# Designing an antibody Fv against a RelE/ParE family toxin

The target is a type II toxin-antitoxin system RelE/ParE family toxin from Pseudonocardiales.

Target sequence (residues cited without a prefix): MTYKIEVDPEARDQIRGLPPALLNALGEVMSMLELTPWHGAPFVAANPDGSVRQIVFGHGGTTVVVYMILEHQLRVDVLKVMWVG

Starting Fv (heavy chain H:, light chain L:, each numbered sequentially): VH: QVQLVQSGAEVKKPGSSVKVSCKASGGSSNFIAISWVRQAPGQGLEWMGWIWLFVGITNYAQKFQGRVIITADESSNTAYMELNSLKSEDTAVYYCAKLSGYRDSSFGFDGPSAFSIWGQGTMVTVSS VL: DIVLTQTPLSLPVSLGDQASISCRSSQSLLDSDGDTYLHWYLQKPGQSPKLLIYKVSKRESGVPDRFSGSGSGTDFTLKISRVEAEDLGVYFCSQTTEDLSTTFGAGTKLELK

Predicted starting complex, target first:
Amino acid sequence: MTYKIEVDPEARDQIRGLPPALLNALGEVMSMLELTPWHGAPFVAANPDGSVRQIVFGHGGTTVVVYMILEHQLRVDVLKVMWVG
Amino acid sequence: QVQLVQSGAEVKKPGSSVKVSCKASGGSSNFIAISWVRQAPGQGLEWMGWIWLFVGITNYAQKFQGRVIITADESSNTAYMELNSLKSEDTAVYYCAKLSGYRDSSFGFDGPSAFSIWGQGTMVTVSS
Amino acid sequence: DIVLTQTPLSLPVSLGDQASISCRSSQSLLDSDGDTYLHWYLQKPGQSPKLLIYKVSKRESGVPDRFSGSGSGTDFTLKISRVEAEDLGVYFCSQTTEDLSTTFGAGTKLELK
């Protein structure tokens, strides 16, 4: 069972700004989102079961993917990809 | 598991162009980098460049800068390599390959950061 | 540009021999993250290359333990403890940079005497 990934326009633009090594790492993150999107941490800590999740990656934790799980549609919407670098 | 299937063999005349396709299927096909690597008969491997399929970002080897154009069709998960102004020394098998993801300790994925998946190769023969 | 120099270019062996193939880099391959992105491939006649060893010494899934990789900095070695017929072909070392560009060595042909 796999989730369909949709990438919001803002996130798509942010992805274009990533250096190559982080683009490659993002590919691994996207693979995880297709299979086990609930593995990500809650975006709002006070809402641990919330459908808006985040994953931190990159050397030194420099990159964050924020996404929303639409469980009933088996879909993940990638909302933001933020890189500090 | 991602699989890479390439277009068929081509015979070309000097001065013409060739465009080889590489279709990715399975897994997270959209979010991968595809490299192009060629091998002349009896020779070693030459990396030509890569494309990240999702947004079409490319990087080219200096030797091929200006002669090679790597493109992608996101809707079909297909990468293309076009080589212009063909010469007889461009006779080679052209491979596409997927570089496995770059792993770092903060995320915990284990990737080889090497070409773990290869297409079947496309023979391009340039003869007068 | 990083240059990888393989020696020997041709390595005749008898089945059961130990084989050793060298790859030397024009500059250190130690990355700032502490890893070394030096890999080994085997290409059998008429086939695509196949990954054997990644990051110096790590065996790809399904690769027999008679294959081992070692080295650091600029000097790397692939060893086969007991050559079998299925091991014959051309061995390539490669390195990958942070921008994911790649360089290959010229190859070492492992062949029967």
């Amino acid at each position: 069972m796999t989730y369909k990934i949709e990438v919001d326009p803002e996130a798509r633009d942010q992805i274009r700004g990533l250096p190559p090594a982080l683009l490659n790492a993002l590919g691994e993150v996207m693979s995880m989102l297709e299979l086990t999107p609930w593995h990500g941490a809650p975006f709002v800590a006070a809402n641990p079961d919330g459908s808006v999740r985040q994953i931190v990656f990159g050397h030194g934790g420099t990159t964050v993917v924020v996404y929303m799980i639409l469980e009933h549609q088996l879909r993940v919407d990638v909302l933001k990809v933020m890189w500090v670098g | 598991q991602v699989q890479l299937v390439q277009s068929g063999a081509e015979v070309k005349k000097p001065g013409s162009s060739v465009k080889v396709s590489c279709k990715a299927s399975g897994g997270s096909s959209n979010f991968i980098a595809i490299s192009w690597v060629r091998q002349a008969p009896g020779q070693g491997l030459e990396w030509m460049g890569w494309i990240w399929l999702f947004v079409g970002i490319t990087n080219y080897a200096q030797k091929f800068q200006g002669r090679v154009i790597i493109t992608a069709d996101e809707s079909s998960n297909t990468a293309y390599m076009e080589l212009n102004s063909l010469k007889s020394e461009d006779t080679a098998v052209y491979y596409c390959a997927k570089l496995s993801g770059y792993r770092d300790s903060s995320f915990g994925f284990d990737g080889p950061s090497a070409f773990s998946i290869w297409g079947q190769g496309t023979m391009v023969t340039v003869s007068s | 540009d990083i240059v990888l120099t393989q020696t020997p270019l041709s390595l005749p062996v008898s089945l059961g021999d130990q084989a050793s193939i060298s790859c030397r880099s024009s500059q250190s391959l130690l990355d700032s993250d502490g890893d070394t992105y030096l890999h080994w491939y085997l290409q059998k006649p008429g086939q695509s290359p196949k990954l054997l060893i990644y990051k110096v010494s790590k065996r790809e899934s399904g690769v027999p333990d008679r294959f081992s990789g070692s080295g650091s900095g600029t000097d790397f070695t692939l060893k086969i403890s007991r050559v079998e017929a299925e091991d014959l072909g051309v061995y390539f070392c490669s390195q990958t940079t942070e921008d994911l560009s790649t360089t290959f060595g010229a190859g070492t042909k492992l062949e029967l005497k």

Every structure and binding outcome here is a computational prediction, and none has been measured.

## The heavy-chain loops and the target's helices

Problem: Do H:F31G, H:L99F, H:S100D and H:Y102L together weaken the predicted interaction with the target?

Solution: Yes, greatly, so the starting design remains the reference. H:F31 packs against I5, V7 and M30, while the other three original residues only graze the target. Glycine has no side chain to cover that hydrophobic patch, a plausible cause, but this candidate has no reliable pose to inspect.

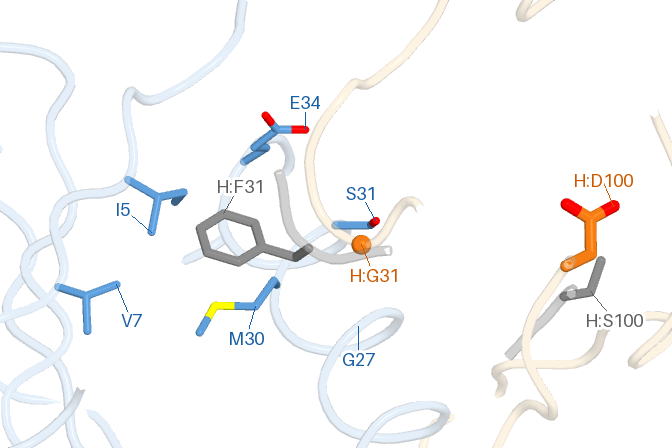
H:F31G and H:S100D near target I5, V7, M30 and S31, with old side chains gray, new ones orange and target residues blue. Only one of the repeated predictions is pictured each time, with dashes for its possible hydrogen bonds; the text goes by what most predictions agree on, which may be fewer bonds.

Problem: Say we engineer H:W52F, H:G101A and H:G108Y into the binder. Gain, loss or no real change in predicted binding?

Solution: A large gain, and all three carry forward into the new reference. H:A101 trades a backbone hydrogen bond with E28 for packing on N24, and H:Y108 reaches G60 and G61, where glycine made no steady contact. H:F52 still packs on L23 but gives up tryptophan's contacts with I15 and L26 and its hydrogen bond to the L23 backbone. The credit cannot be divided among them.

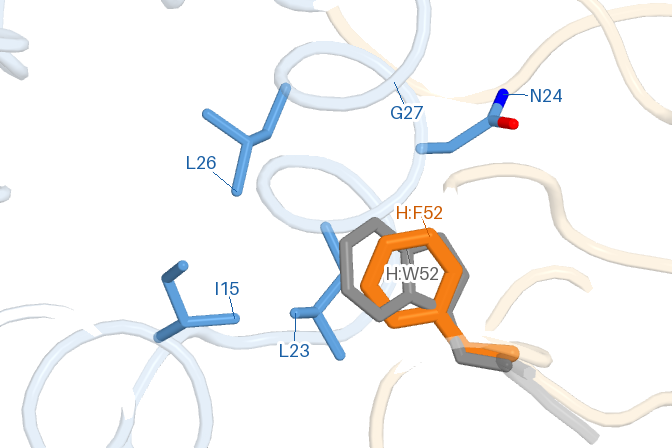
H:W52F beside target I15, L23 and L26.

Problem: Does predicted binding survive H:F31A, H:L99I and H:A101S intact?

Solution: No, it weakens sharply. Alanine at H:31 touches G27 but leaves I5 and M30, probably because a methyl group cannot span the patch. H:S101 loosens the packing on N24, and H:I99 brushes N24 much as leucine does.

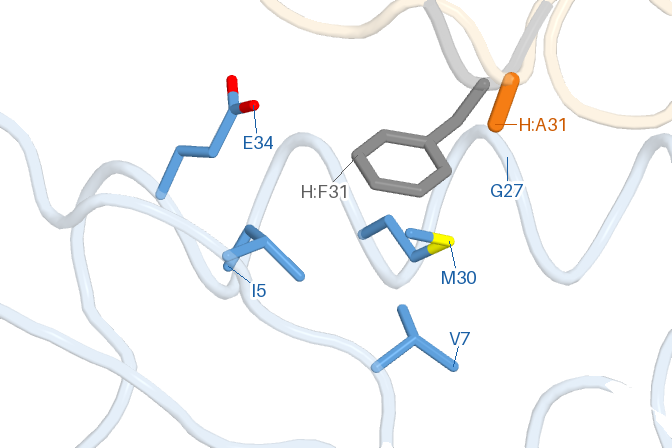
H:F31A near target I5, G27 and M30.

Problem: Is the version with H:L99Q, H:Y108G and L:D33N predicted to bind better than the reference?

Solution: No, it is a poorer binder in the model. Removing the H:108 ring loses its contacts with G60 and G61, although H:F107 picks them up, and H:A101 slips off N24. H:Q99 still skims N24 and L:N33 still rests on H59, so the contacts single out no culprit.

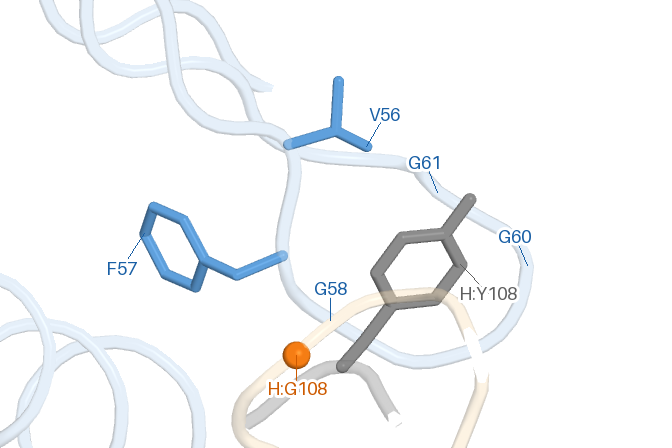
H:Y108G beside target G60 and G61.

Problem: Relative to the reference, is the H:S28H and H:L99Q variant predicted to be tighter or looser?

Solution: Looser. Serine at H:28, in CDR-H1, hydrogen-bonds to S31 and E34. Histidine keeps a bond to E34 and adds packing on L35, but loses the S31 bond and the backbone bond to E34. A small hydroxyl may suit this polar spot better, though H:L99Q, with its contact unchanged, could also contribute.

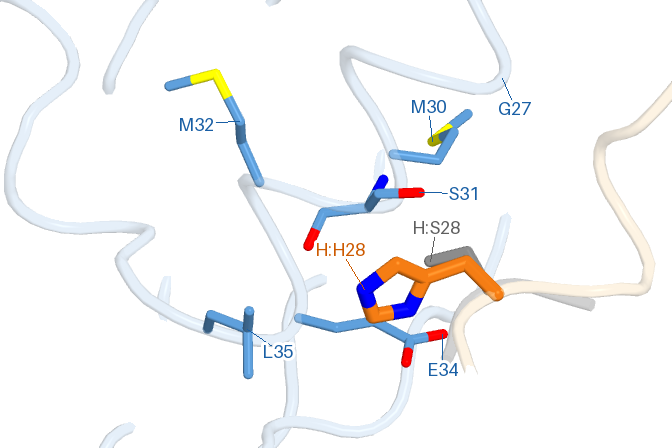
H:S28H near target S31, E34 and L35.

Problem: Do H:F52L, H:F109P, H:F115L and L:L100G weaken the modelled interaction?

Solution: Yes, severely, and no trustworthy pose emerges. In the reference, H:F52 packs on L23, H:F109 on A25, E28 and V29, and L:L100 on P20 and A21; H:F115 has no steady contact. Shrinking several hydrophobic contacts at once may be too much.

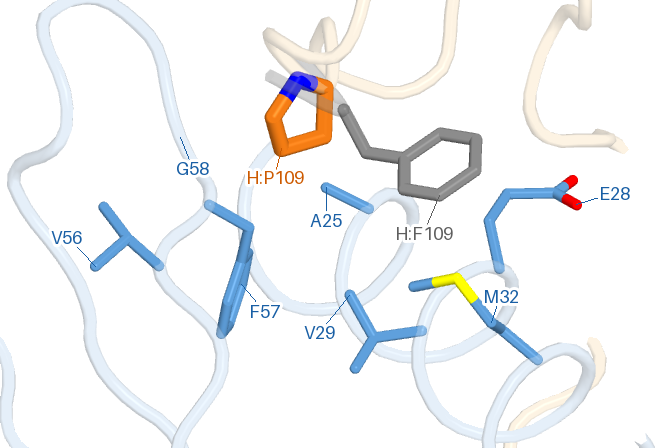
H:F109P, laid onto the reference pose, near target A25, E28 and V29.

## Around R12, I15 and R16, and the neighbouring loops

Problem: Suppose we introduce H:N30R and H:V55L. Does the model show a gain, a loss or no real change?

Solution: A gain, and this candidate becomes the reference. Valine at H:55, in CDR-H2, contacts only R16, whereas the longer leucine packs on R12, I15 and R16, suiting a surface made of isoleucine and arginine's hydrocarbon stems. H:R30 hydrogen-bonds to the I5 backbone, where asparagine had no steady contact. The pair wins despite placing a positive charge near R12 and losing the salt bridge between H:E74 and R12.

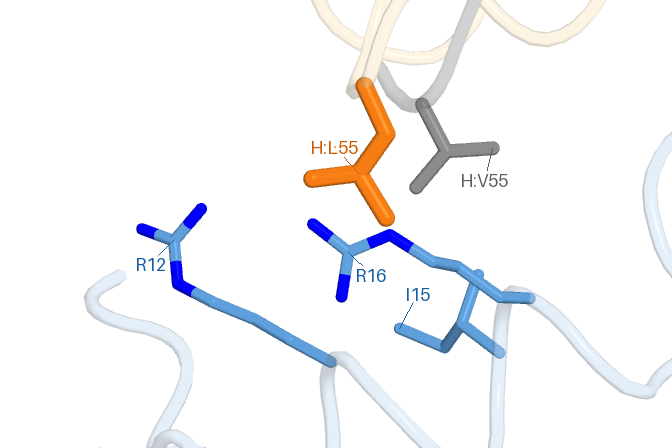
H:V55L against target R12, I15 and R16.

Problem: Does predicted binding come through H:S28Y, H:A33F, H:L55F and L:Y37H intact?

Solution: No, it falls steeply. H:Y28 loses serine's hydrogen bond to E34, and L:H37 loses a faint contact with H59. H:F55 touches the same residues as leucine. H:F33 gains packing on L23 and N24, but H:W50 and H:I57 both leave L23, suggesting that the added bulk displaces neighbours.

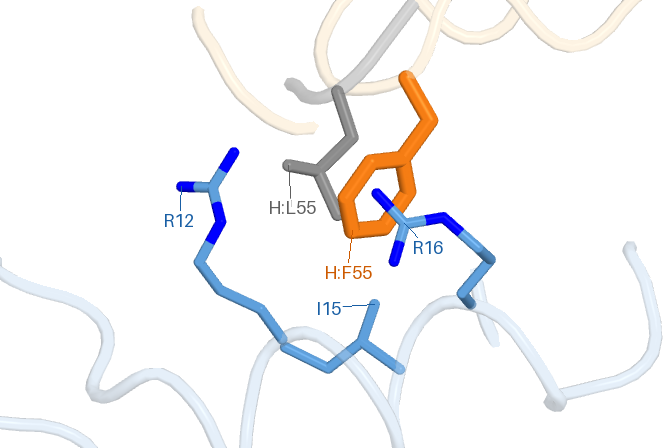
H:L55F against target R12, I15 and R16.

Problem: Is the H:Y108N and H:F109P version expected to be a better binder than the reference?

Solution: No, they are on par, and the reference stays. At H:108, asparagine keeps F57 but loses V56 and G61. H:P109 retains A25, E28 and V29, leaves F57 and adds a backbone hydrogen bond with G58, while H:D110 gains contacts with G58 and H59. These CDR-H3 gains may offset the lost rings. H:F109P therefore need not wreck the pose.

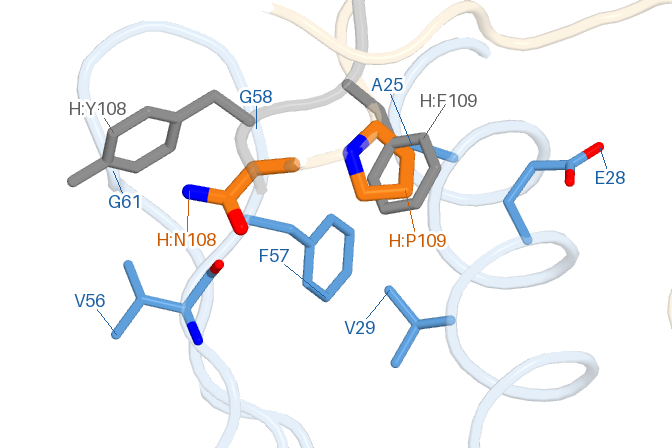
H:F109P and H:Y108N near target E28, V29, F57 and G58.

## The surface around L23 and N24, and its flanks

Problem: Is the variant with H:A33I, H:P112N, L:D33N and L:E98S a tighter or looser predicted binder than the reference?

Solution: Tighter, and all four replacements enter the reference. Isoleucine at H:33 packs on L23 and N24, where alanine hardly reached N24, and the H:G111 backbone gains a hydrogen bond to N24. Both plausibly help. Meanwhile H:N112 eases off A21, L:S98 loses a backbone bond with A21, and L:N33 stays on H59.

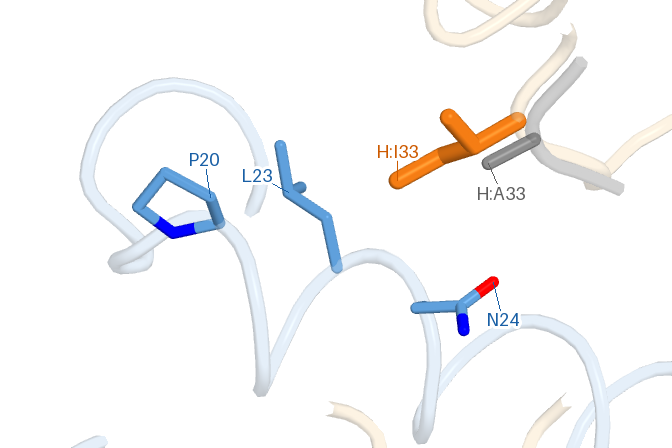
H:A33I beside target L23 and N24.

Problem: Do H:S28L, H:F31L and H:I33N weaken the predicted interaction?

Solution: Yes, by a wide margin. H:L28 moves to T2 and L35 and cannot form serine's hydrogen bond to E34. H:L31 keeps M30 but loses I5 and V7, and H:N33 leaves L23 and only grazes N24. Even a hydrophobic leucine seems unable to replace the broad ring at H:31.

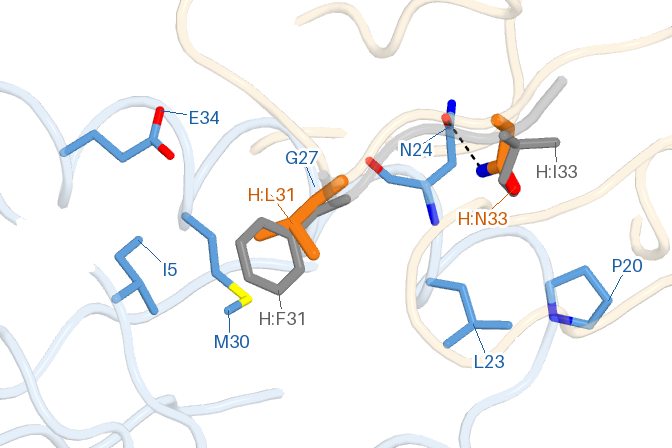
H:F31L and H:I33N near target I5, M30, L23 and N24.

Problem: Say we make H:S28D, H:F31L, H:L55V and L:S98K. Gain, loss or no real change in computed binding?

Solution: A large loss. H:D28 puts a negative charge beside E34, replacing a hydrogen bond with likely repulsion. H:L31 again misses I5 and V7, and H:V55 retreats to R16 alone. L:K98, like serine, hardly meets P20 and A21. The salt bridge from H:E74 to R12 returns without rescuing the candidate.

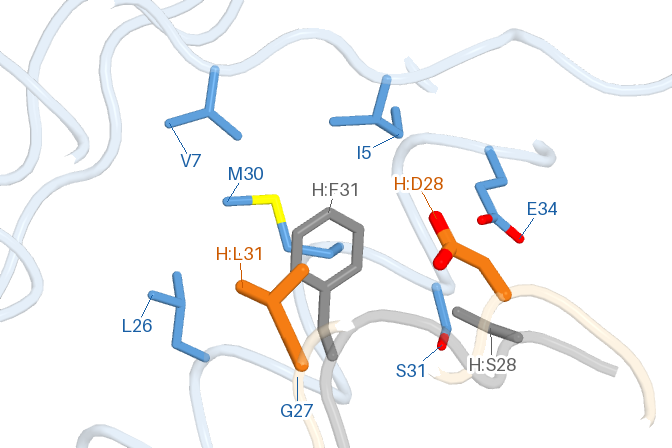
H:F31L and H:S28D near target I5, V7, M30 and E34.

Problem: Does modelled binding survive H:L55E, L:S98R and L:L100D intact?

Solution: No, it weakens. H:E55 forms salt bridges with R12 and R16 but stops packing on I15 and R16. L:D100 largely withdraws from the nonpolar P20 and A21, and although L:R98 gains a backbone bond with A21, H:G111 loses its bond to N24. Charge pairs, which must compete with water, apparently do not repay these losses.

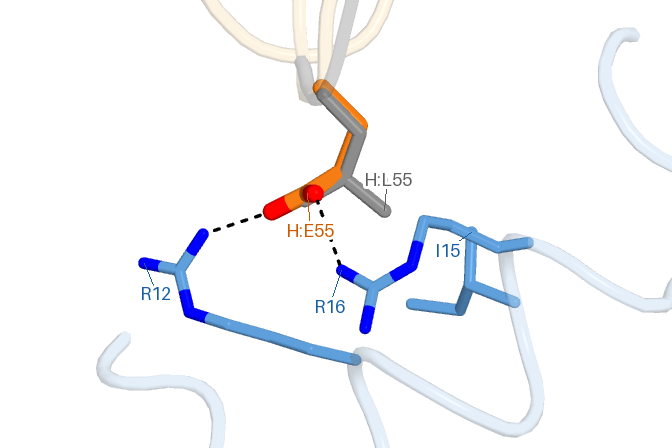
H:L55E against target R12, I15 and R16.

Problem: Does the version carrying H:I33T, H:F107I and L:D99I beat the reference in predicted binding?

Solution: No, they are about level, so nothing carries forward. Threonine, branched like isoleucine, exchanges packing on L23 and N24 for a hydrogen bond to N24, perhaps an even trade. H:107 is only in glancing contact with the V56 strand either way, and L:I99 firms up a faint contact with P20.

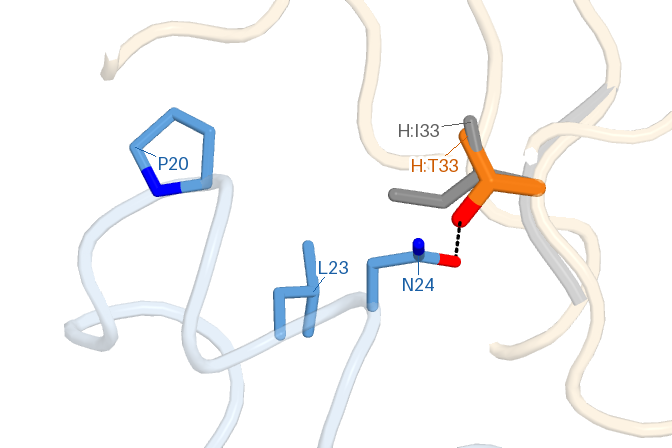
H:I33T beside target L23 and N24.

Problem: With H:R30N, H:I33P, H:L55V and L:D35N, is predicted binding tighter or looser?

Solution: Much looser. The two reversions remove the hydrogen bond to the I5 backbone and the H:55 packing on R12 and I15, consistent with that pair's earlier gain. H:P33 keeps N24 but loses L23, and L:N35 adds only a light touch on H59.

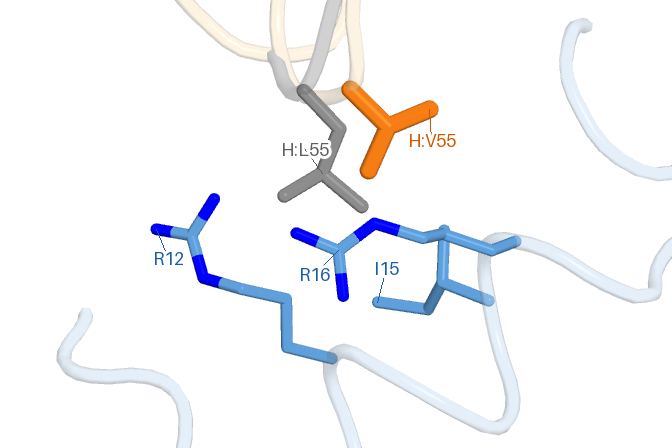
H:L55V against target R12, I15 and R16.

## CDR-H2 and CDR-H3 across the interface

Problem: Do H:I57Y, H:S100H, H:Y108F and L:L100Y weaken the computed interaction?

Solution: Yes, greatly, despite new contacts. H:F108 lies along G58 to G61, where tyrosine only brushed F57, and L:Y100 adds packing on N24 and a bond to the A21 backbone. H:H100 keeps its backbone bond to N24. However, H:Y57 loses R16, H:L55 loses R12 and H:G111 loses its N24 bond, so the larger residues may be unsettling the core.

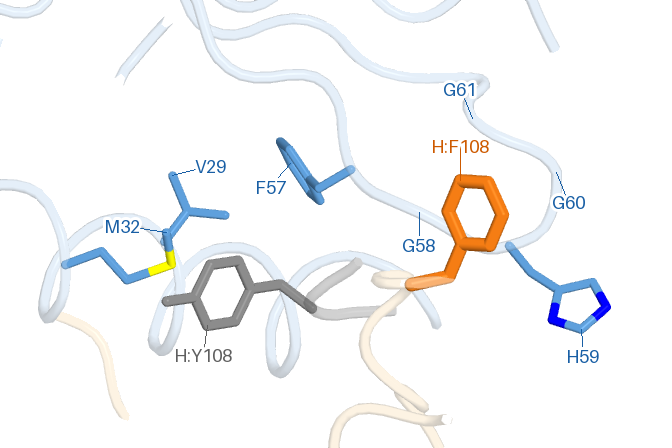
H:Y108F along target F57 to G61.

Problem: Suppose we build in H:F52W, H:L99M, H:A101F and H:G111V. Is the prediction a gain, a loss or no real change?

Solution: A large loss. H:W52 reaches I15, L26 and G27 but leaves L23. H:M99 drops N24, H:F101 keeps N24 but drops E28, and H:V111 trades the backbone bond to N24 for packing on P20 and A21. The close fit around L23 and N24 probably leaves little room for these changes.

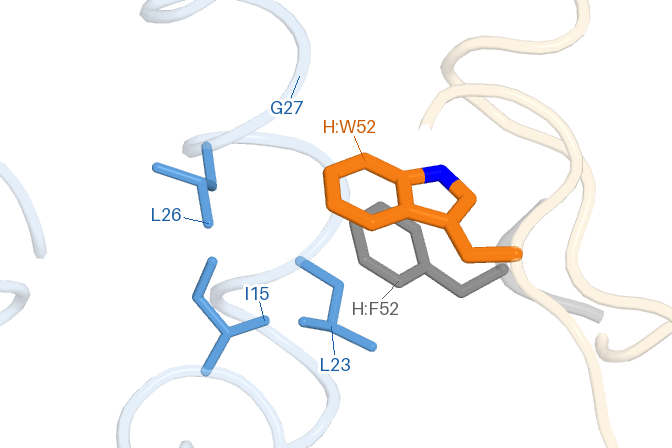
H:F52W near target I15, L23, L26 and G27.

Problem: Does predicted binding stay intact with H:L55Y, H:L99Q, H:F107G and H:F115L?

Solution: No, it weakens. H:Y55 keeps leucine's three partners and adds a hydrogen bond to the R12 backbone, while neighbouring H:I57 loses R16. H:Q99 still packs on N24, H:G107 gives up marginal contacts, and H:115 has no steady contact either way. The contacts do not clearly explain the decline.

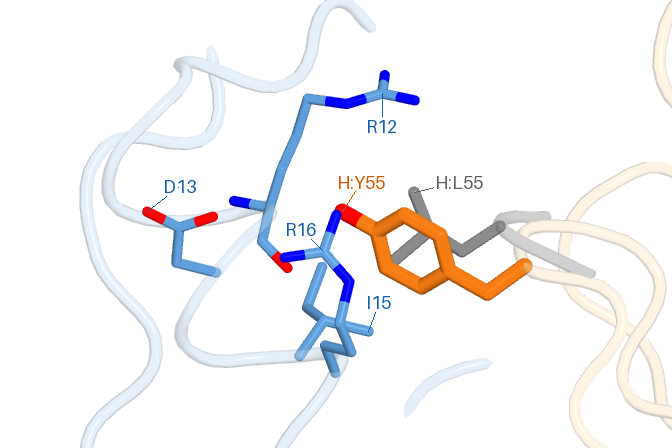
H:L55Y against target R12, I15 and R16.

## What this target wants

The best design carries H:N30R, H:A33I, H:W52F, H:V55L, H:G101A, H:G108Y, H:P112N, L:D33N and L:E98S. It has a confidently modelled interface and is predicted to bind far better than the start.

Its sequence: VH: QVQLVQSGAEVKKPGSSVKVSCKASGGSSRFIIISWVRQAPGQGLEWMGWIFLFLGITNYAQKFQGRVIITADESSNTAYMELNSLKSEDTAVYYCAKLSAYRDSSFYFDGNSAFSIWGQGTMVTVSS VL: DIVLTQTPLSLPVSLGDQASISCRSSQSLLDSNGDTYLHWYLQKPGQSPKLLIYKVSKRESGVPDRFSGSGSGTDFTLKISRVEAEDLGVYFCSQTTSDLSTTFGAGTKLELK

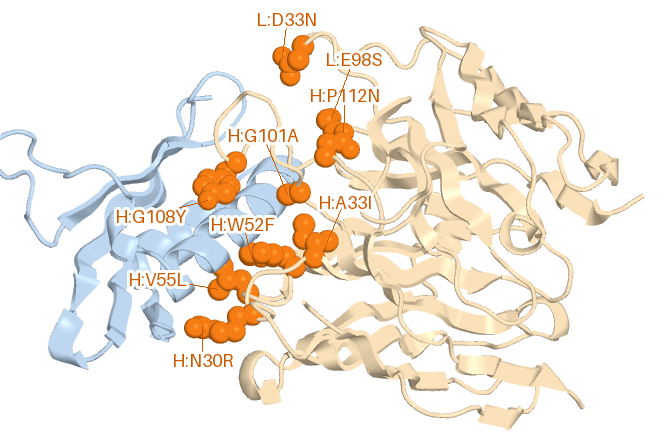
The whole final complex, with the target pale blue, the binder pale orange and side chains that differ from the start as orange spheres.

Because replacements came in groups, preferences at single positions are inferences. The predictions favor well-fitted hydrophobic contacts: phenylalanine at H:31 over I5, V7 and M30, phenylalanine at H:52 on L23, leucine at H:55 across R12, I15 and R16, isoleucine at H:57 on R16 and L23, and leucine at L:100 on P20 and A21. At H:33 they favor a medium, branched residue, isoleucine or possibly threonine.

The favored polar contacts are serine at H:28 bonding to E34, arginine at H:30 reaching the I5 backbone, and the H:S100 and H:G111 backbones bonding to N24, with a small alanine at H:101 alongside. H:K98 also forms a salt bridge with E28, though it was never varied. H:107 to H:109 appear more forgiving.

The predictions argue against shrinking H:31, placing bulk or negative charge at H:28, trading the leucines at H:55 and L:100 for acidic residues, and crowding L23 and N24 with extra rings. New contacts seem to help most when they leave the existing core in place.